# Side-chain mutations in a minibinder against a Chitinophaga protein

The target was a heme-binding domain-containing protein from Chitinophaga.

Target sequence: MKKFKWIASVLLLMFGAMQLYRPAKNQGNPQDMTTDISHVYTMPDSVHTLLQQACYDCHSNHTRYPWYTDIQPAGWWLASHVREGKEELNFQEYGNYQTKRQRNKLKRIKEQIITGAMPLSSYTFMHREAIWTPAQRQAVIAFIDSTLEKL

Starting binder sequence: PKDDKKEAKKAMLKFMKLFYKLQQEAAKLAKENFEEKYEELKDKDEEELKKLIEEFLAVAAFLSFQIIQSYMMIQQLQQ

Co-folded model of the target and the binder:
């Protein structure tokens, strides 16, 4: 009991200290589609919705924040994924990439979808709507293939 | 610069690993305490046993959630 009380006290102090460091939230305008991938290509609305549901939290300028991400370390975890995702590919700023990068990004997106590397399993556990049916997956792949052929 | 970010990431990883280890130790001790009290009460006071089980399940759910978050953050820091 004394050992448990001591460990619990240390955990409470550490947990409290963790709450003092709060990363900035990714809260840009989700309606600003001027340079979004949907305005670079002729994209079906259904495909764009699928990308928004599965990818935009970490790959756009606006992230959906569930209540538990206001408590650290969950907030730190999400902020790290958002930072890294935006650095790799920002769908909302896709039009700002040079044409060569756009082509490479499309090929990369297709590869990630086919191998199942993205979305991460930790993300789909929390966001079940990011799990695509086979038909939805094929629709996104078909869009990418059609688009790459026109380039 | 990069050196400052690398040192901060290393320090946070060390902190999170310690936090995770202490969380696991606390969970082990809570489980042992529950098992001891369960054996004491299982044939005596049904209402008190129900309260014990409910309290333990709440603690277990909270600790499990916290431990999962810590593990995920450690994995992220190691990438």
């Amino acid at each position: 009991m004394k050992k448990f009380k001591w460990i619990a006290s240390v955990l409470l102090l550490m947990f409290g200290a963790m709450q003092l460091y709060r990363p900035a939230k990714n809260q840009g305008n989700p309606q600003d589609m001027t340079t979004d991938i949907s305005h670079v290509y002729t994209m079906p609305d259904s495909v764009h919705t699928l990308l928004q549901q599965a990818c935009y939290d970490c790959h756009s300028n606006h992230t959906r924040y569930p209540w538990y991400t206001d408590i650290q370390p969950a907030g730190w975890w999400l902020a790290s994924h958002v930072r890294e995702g935006k650095e790799e590919l920002n769908f909302q700023e896709y039009g700002n990439y040079q044409t060569k990068r756009q082509r490479n990004k499309l090929k990369r997106i297709k590869e990630q979808i086919i191998t199942g590397a993205m979305p991460l399993s930790s993300y789909t556990f929390m966001h079940r709507e990011a799990i695509w049916t086979p038909a939805q997956r094929q629709a996104v792949i078909a869009f990418i293939d059609s688009t790459l052929e026109k380039l | 610069p990069k050196d400052d970010k690398k040192e901060a990431k290393k320090a946070m990883l060390k902190f999170m690993k310690l936090f995770y280890k202490l969380q696991q130790e606390a969970a082990k001790l809570a489980k042992e305490n529950f098992e001891e009290k369960y054996e004491e009460l299982k044939d005596k006071d049904e209402e008190e046993l129900k309260k014990l089980i409910e309290e333990f399940l709440a603690v277990a759910a909270f600790l499990s959630f916290q431990i999962i978050q810590s593990y995920m953050m450690i994995q992220q820091l190691q990438q």

All structures were generated by computer, and the effects on binding were predicted from those models rather than measured.

## Leucine in place of Phe15

Leucine in place of Phe15, in the binder's first helix, was predicted to impair binding. The phenyl ring had rested against the target's Met14 and Met18, whereas the mutant could not be placed reliably on the target. Methionine pairs well with aromatic faces, which leucine lacks, so hydrophobicity alone may have been insufficient. The starting design remained the current lead.

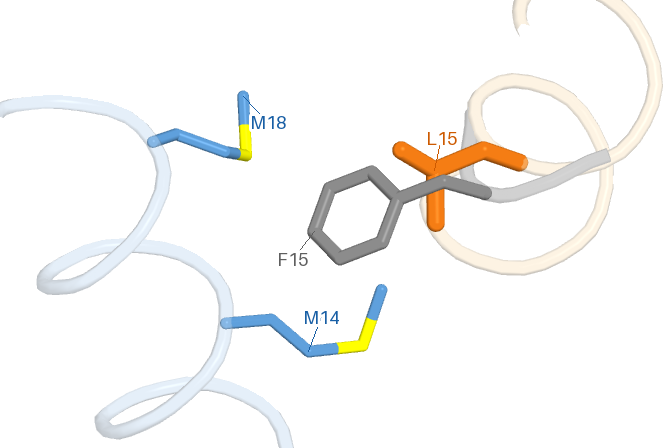
Leucine (orange) in place of binder Phe15 (gray), with target Met14 and Met18 (blue). Only one of the repeated predictions is pictured each time, with dashes for its possible hydrogen bonds; only those that persist from model to model count as bonds in the text.

## Methionine in place of Gln66

With methionine in place of Gln66, in the second helix, the binder ranked higher and became the current lead. Glutamine had only grazed the target's Phe15, while methionine settled against the ring. This fuller nonpolar contact probably accounted for the predicted gain in this background.

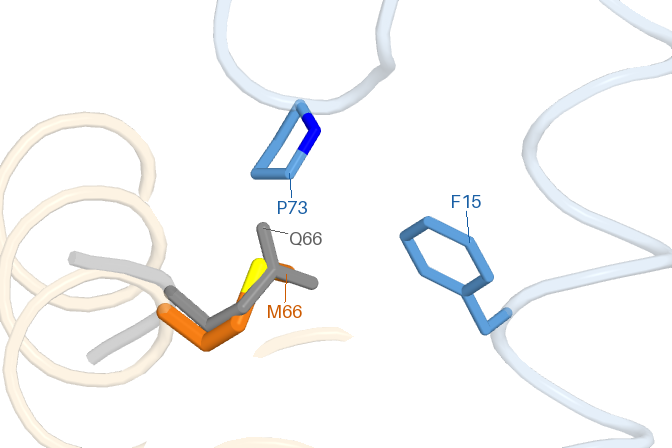
Methionine in place of binder Gln66, with target Phe15 and Pro73.

## Tyrosine in place of Phe19, tryptophan in place of Phe65, tyrosine in place of Gln69

Tyrosines at binder positions 19 and 69, together with tryptophan at 65, brought a large predicted loss. In the first helix, Phe19 had lain against target Leu11, Met14, Phe15 and Met18. In the second, Gln69 had touched target Pro73, and Phe65 had lacked a consistent partner. Each replacement added bulk, so crowding was possible, but the modelled arrangement was uncertain and no single mutation could be blamed.

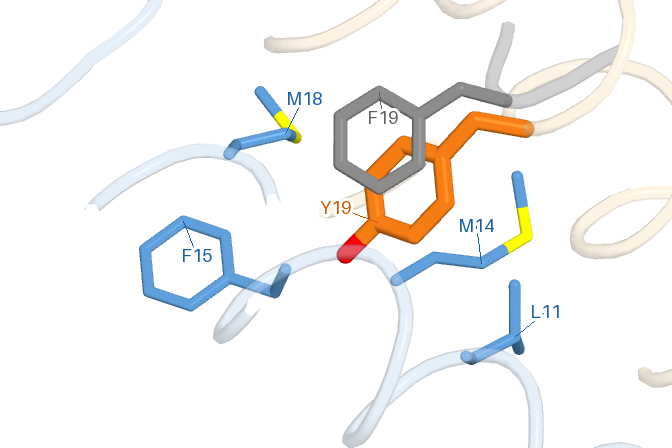
Tyrosine in place of binder Phe19, with target Leu11, Met14, Phe15 and Met18.

## Arginine in place of Met16, tyrosine in place of Phe19, lysine in place of Glu25

A mutant carrying Arg16, Tyr19 and Lys25 in its first helix was expected to be a much weaker binder than the current lead. Met16 had contacted target Pro73 and Trp76, Phe19 had covered the patch around target Met14, and Glu25 had formed a salt bridge with target Lys3 while touching Ile7. No dependable complex emerged. Charge on a nonpolar surface and repulsion from Lys3 were plausible causes, although the mutations' effects could not be separated.

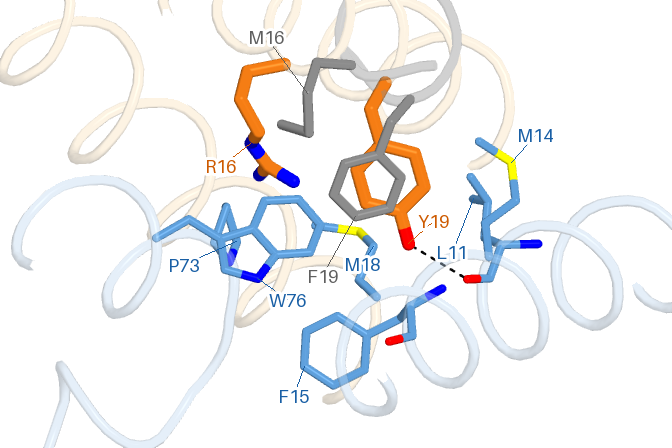
Tyrosine and arginine in place of binder Phe19 and Met16, with target Leu11, Met14, Phe15, Met18, Pro73 and Trp76.

## Tyrosine in place of Met72

Tyrosine in place of Met72, in the second helix, left predicted binding essentially unchanged. It kept methionine's contact with target Trp77 and also reached Ser122 in a target loop. Elsewhere, binder Phe65 met target Tyr68, while binder Leu29 and Gln69 parted from target Lys3 and Pro73, respectively. These shifts may have cancelled out, and the current lead kept Met72.

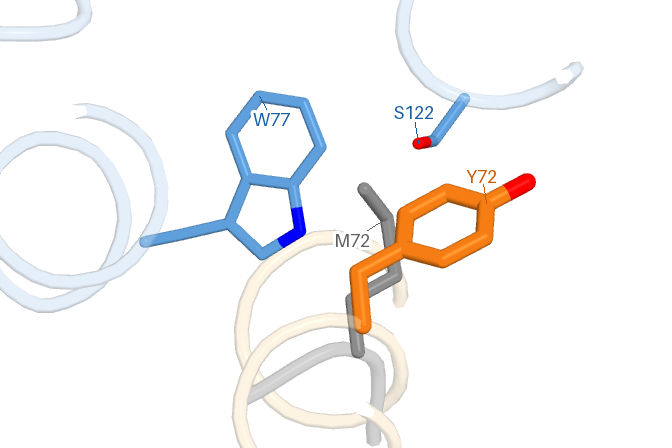
Tyrosine in place of binder Met72, with target Trp77 and Ser122.

## Isoleucine in place of Met12, aspartate in place of Leu29, threonine in place of Gln76

Introducing Ile12, Asp29 and Thr76 into the binder was predicted to destabilize the complex greatly. On the first helix, Met12 had leaned on target Trp76, and Leu29 on target Lys3 and Phe4. Near the end of the second, Gln76 had hydrogen-bonded to target Ser80, His81 and Glu84. The mutant's placement was unresolved. Shorter reach at 12 and 76, or charge at 29, could each have contributed.

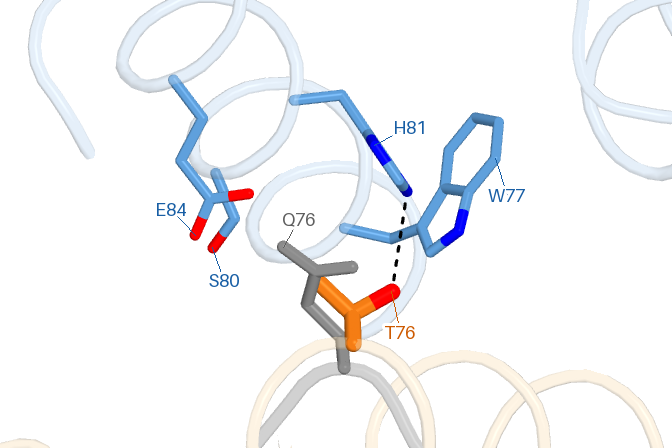
Threonine in place of binder Gln76, with target Trp77, Ser80, His81 and Glu84.

## Phenylalanine in place of Gln76

Phenylalanine in place of binder Gln76 ranked far lower than the current lead. Glutamine had fitted against target Trp77, Ser80 and His81, but the mutant gave no trustworthy geometry. A phenyl ring cannot reproduce the amide's hydrogen bonds to target Ser80, His81 and Glu84, so this single mutation suggested that the site called for a polar partner.

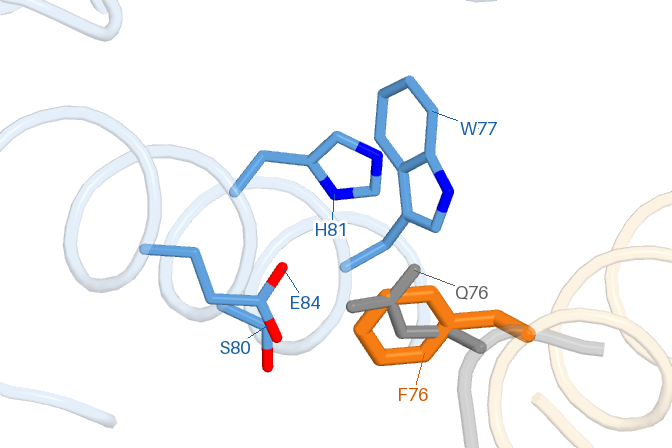
Phenylalanine in place of binder Gln76, with target Trp77, Ser80, His81 and Glu84.

## Isoleucine in place of Phe19

A large predicted loss followed from isoleucine in place of binder Phe19. The ring had spanned Leu11, Met14, Phe15 and Met18 along a target helix, and without it the model found no clear binding mode. Isoleucine is also hydrophobic, but it is smaller and branches near the backbone, so it probably could not cover the same surface.

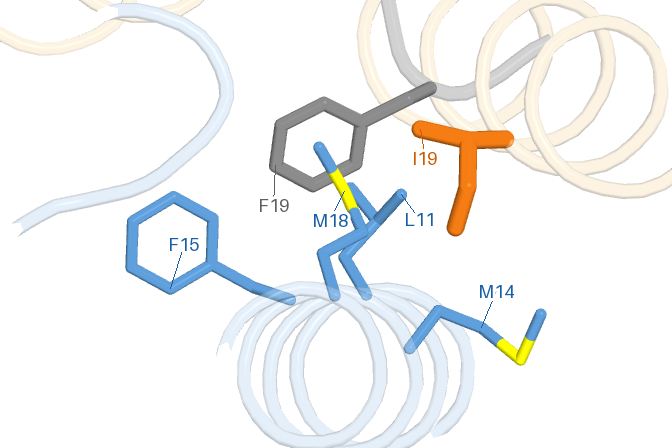
Isoleucine in place of binder Phe19, with target Leu11, Met14, Phe15 and Met18.

## Tryptophan in place of Met72

Tryptophan in place of binder Met72 was predicted to impair binding severely. Methionine had lain against target Trp77, while the new contacts could not be established. Since tyrosine had been tolerated here, the likely difficulty was the breadth of the fused indole rings rather than aromatic character itself.

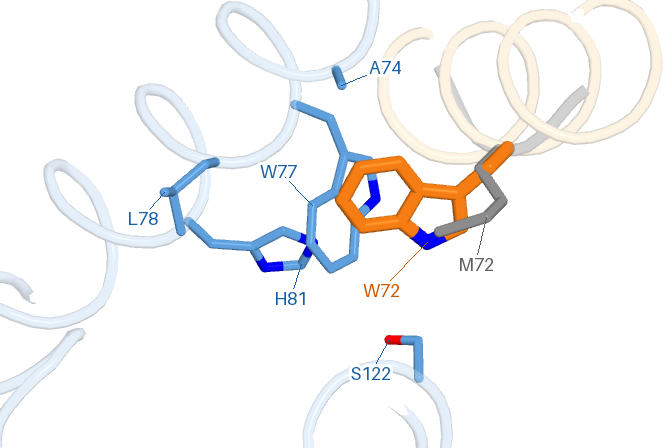
Tryptophan in place of binder Met72, overlaid on the earlier design's pose, with target Ala74, Trp77, Leu78, His81 and Ser122.

## Arginine in place of Gln69

With arginine in place of Gln69, the design was expected to be a far weaker binder. Glutamine had sat against target Pro73, and the mutant had no well-defined position. The surface around that proline presumably offered little compensation for stripping water from a large, charged guanidinium group.

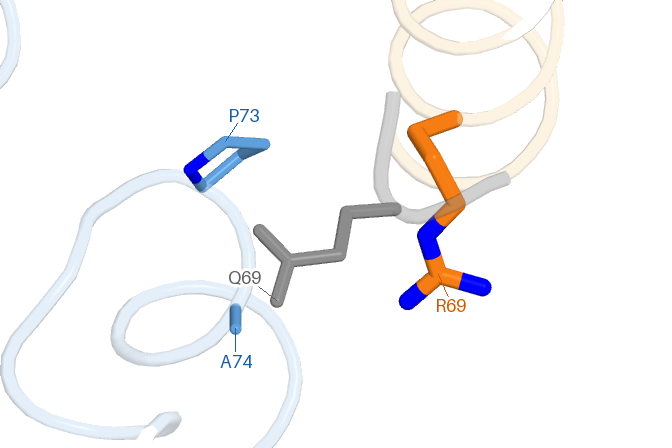
Arginine in place of binder Gln69, with target Pro73 and Ala74.

## Glutamate in place of Ser70

Glutamate in place of Ser70, in the binder's second helix, ranked far lower. Serine had merely brushed target Pro73, so lost contact explained little, and the mutant's interface was uncertain. One possibility was that this space accommodated a small side chain but not a longer, charged one.

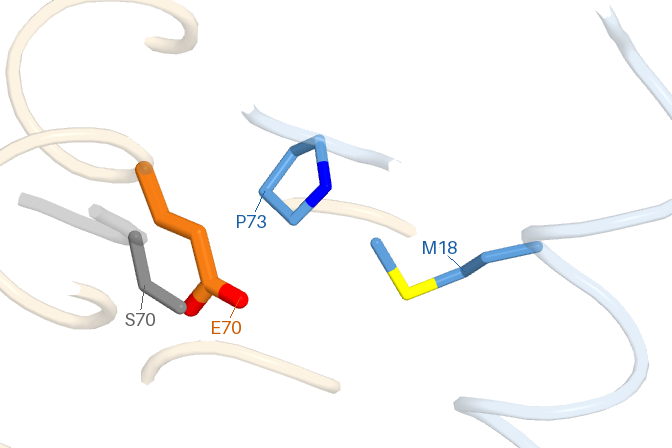
Glutamate in place of binder Ser70, with target Met18 and Pro73.

## Glutamate in place of Met73

Putting glutamate in place of Met73, a turn farther along the binder helix, was predicted to destabilize the complex sharply. Methionine had nestled among target Pro73, Trp76 and Trp77, and no convincing fit was found for its replacement. Those rings suit a flexible nonpolar chain, and burying a carboxylate among them would probably be costly.

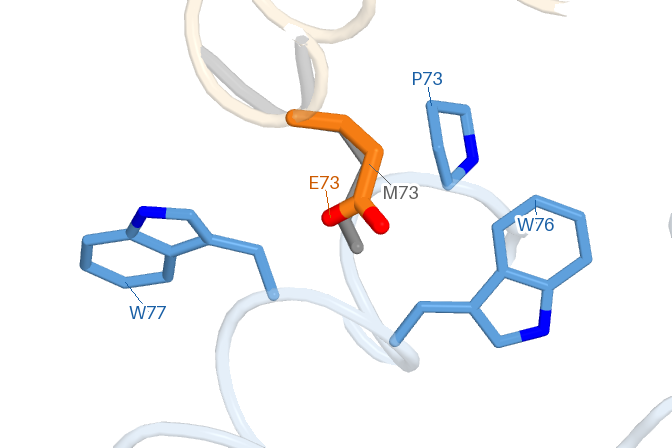
Glutamate in place of binder Met73, with target Pro73, Trp76 and Trp77.

## Aspartate in place of Leu18

Aspartate in place of Leu18, in the binder's first helix, produced a large predicted loss. Leucine had touched target Met14, whereas aspartate made no lasting contact with the target. Besides removing hydrophobic packing, aspartate is a poor helix former and may have unsettled the binder itself. The current lead still differed from the start only by Met66.

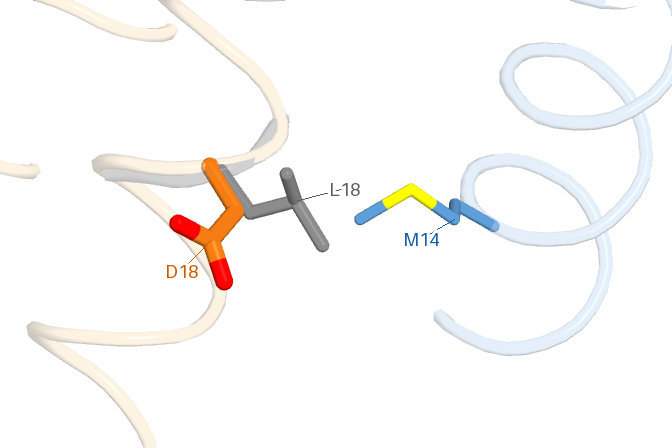
Aspartate in place of binder Leu18, with target Met14.

## Methionine in place of Gln69

Methionine in place of binder Gln69 was predicted to improve binding, and it joined Met66 in the current lead. Where glutamine had reached only target Pro73, methionine also contacted Ala74 and Trp77. Binder Phe62 gained contact with target Phe15, as did binder Phe65 with target Tyr68. Together with the arginine result, this suggested that the site favored a pliable, uncharged hydrophobic chain.

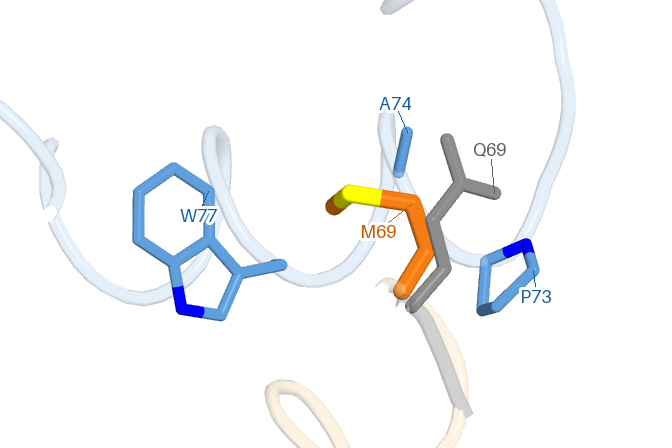
Methionine in place of binder Gln69, with target Pro73, Ala74 and Trp77.

## Phenylalanine in place of Leu18, leucine in place of Phe65 and Met69

The mutant with Phe18, Leu65 and Leu69 ranked far lower than the current lead and was set aside. Binder Leu18 had contacted target Met14, binder Phe65 had met target Tyr68, and binder Met69 had lain across target Pro73, Ala74 and Trp77. The new interface could not be modelled with confidence. All the replacements were hydrophobic, which pointed to shape as the problem without revealing the position responsible.

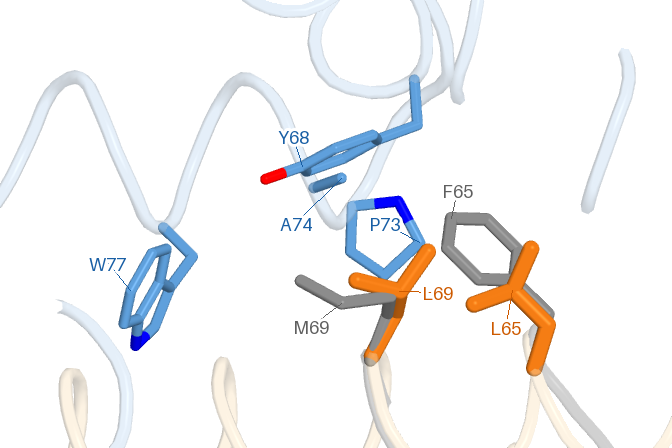
Leucines in place of binder Met69 and Phe65, overlaid on the earlier design's pose, with target Tyr68, Pro73, Ala74 and Trp77.

## Tyrosine in place of Phe19, leucine in place of Gln23, glutamine in place of Met66

Combining Tyr19 and Leu23 in the first helix with a return to Gln66 in the second gave a predicted gain, and all three were carried forward. Tyr19 retained contact with target Leu11, Met14 and Met18 but not Phe15. Leu23 met target Leu11 as glutamine had, now with a wholly nonpolar side chain. Gln66 lay against target Phe15 and hydrogen-bonded to the backbone of Gln72 in a target loop. Binder Phe65 also reached target Ile71 and Ala74, while binder Met73 lost touch with target Pro73.

No mutation could be credited alone, and context seemed to matter. Gln66 had lacked this hydrogen bond in the starting design, and Tyr19 had appeared in two much lower-ranked mutants, whose losses may therefore have come from the accompanying mutations.

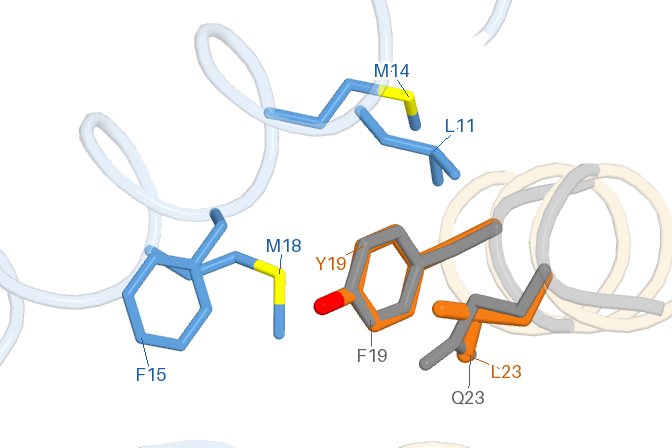
Tyrosine and leucine in place of binder Phe19 and Gln23, with target Leu11, Met14, Phe15 and Met18.

## The design with Tyr19, Leu23 and Met69

This last mutant ranked highest overall. It carried tyrosine in place of Phe19, leucine in place of Gln23 and methionine in place of Gln69. Its interface was modelled with confidence, and it was expected to be a much stronger binder than the starting design.

Final binder sequence: PKDDKKEAKKAMLKFMKLYYKLLQEAAKLAKENFEEKYEELKDKDEEELKKLIEEFLAVAAFLSFQIIMSYMMIQQLQQ

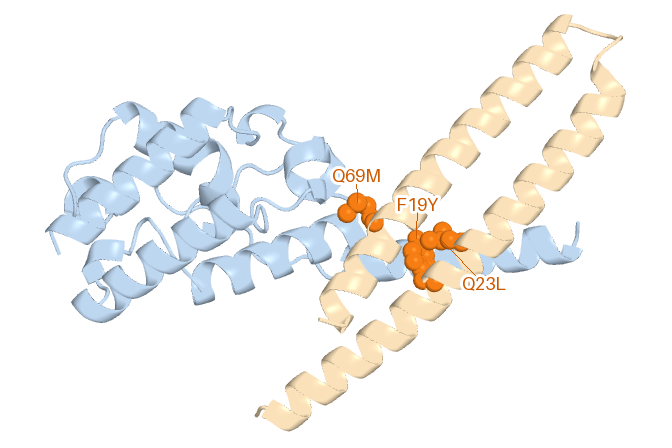
The final complex, with the target in pale blue, the binder in pale orange and the side chains that differ from the start as orange spheres.

## What the predictions favored

The predictions favored a mostly hydrophobic binder face with a few polar anchors. Against target Leu11, Met14 and Met18, the first helix did best with aromatic rings at 15 and 19 and leucine at 18, accompanied by Leu22 and Leu23. Against target Pro73, Ala74, Trp76 and Trp77, flexible methionines were favored at binder positions 69 and 73, while 72 accepted methionine or tyrosine. Binder Met12, Met16, Leu29, Phe62 and Phe65 extended the nonpolar contact, although none was tested alone.

Among the polar anchors, binder Gln76 had the clearest support, hydrogen-bonding to target Ser80, His81 and Glu84. The best design also paired its Glu25 with target Lys3 and its Gln66 with the backbone of target Gln72.

The predictions argued against aspartate at binder position 18, arginine at 69 and glutamate at 70 or 73, all of which brought charge near nonpolar target surface. They also disfavored smaller aliphatic chains at 15 and 19, tryptophan at 72 and a nonpolar ring at 76.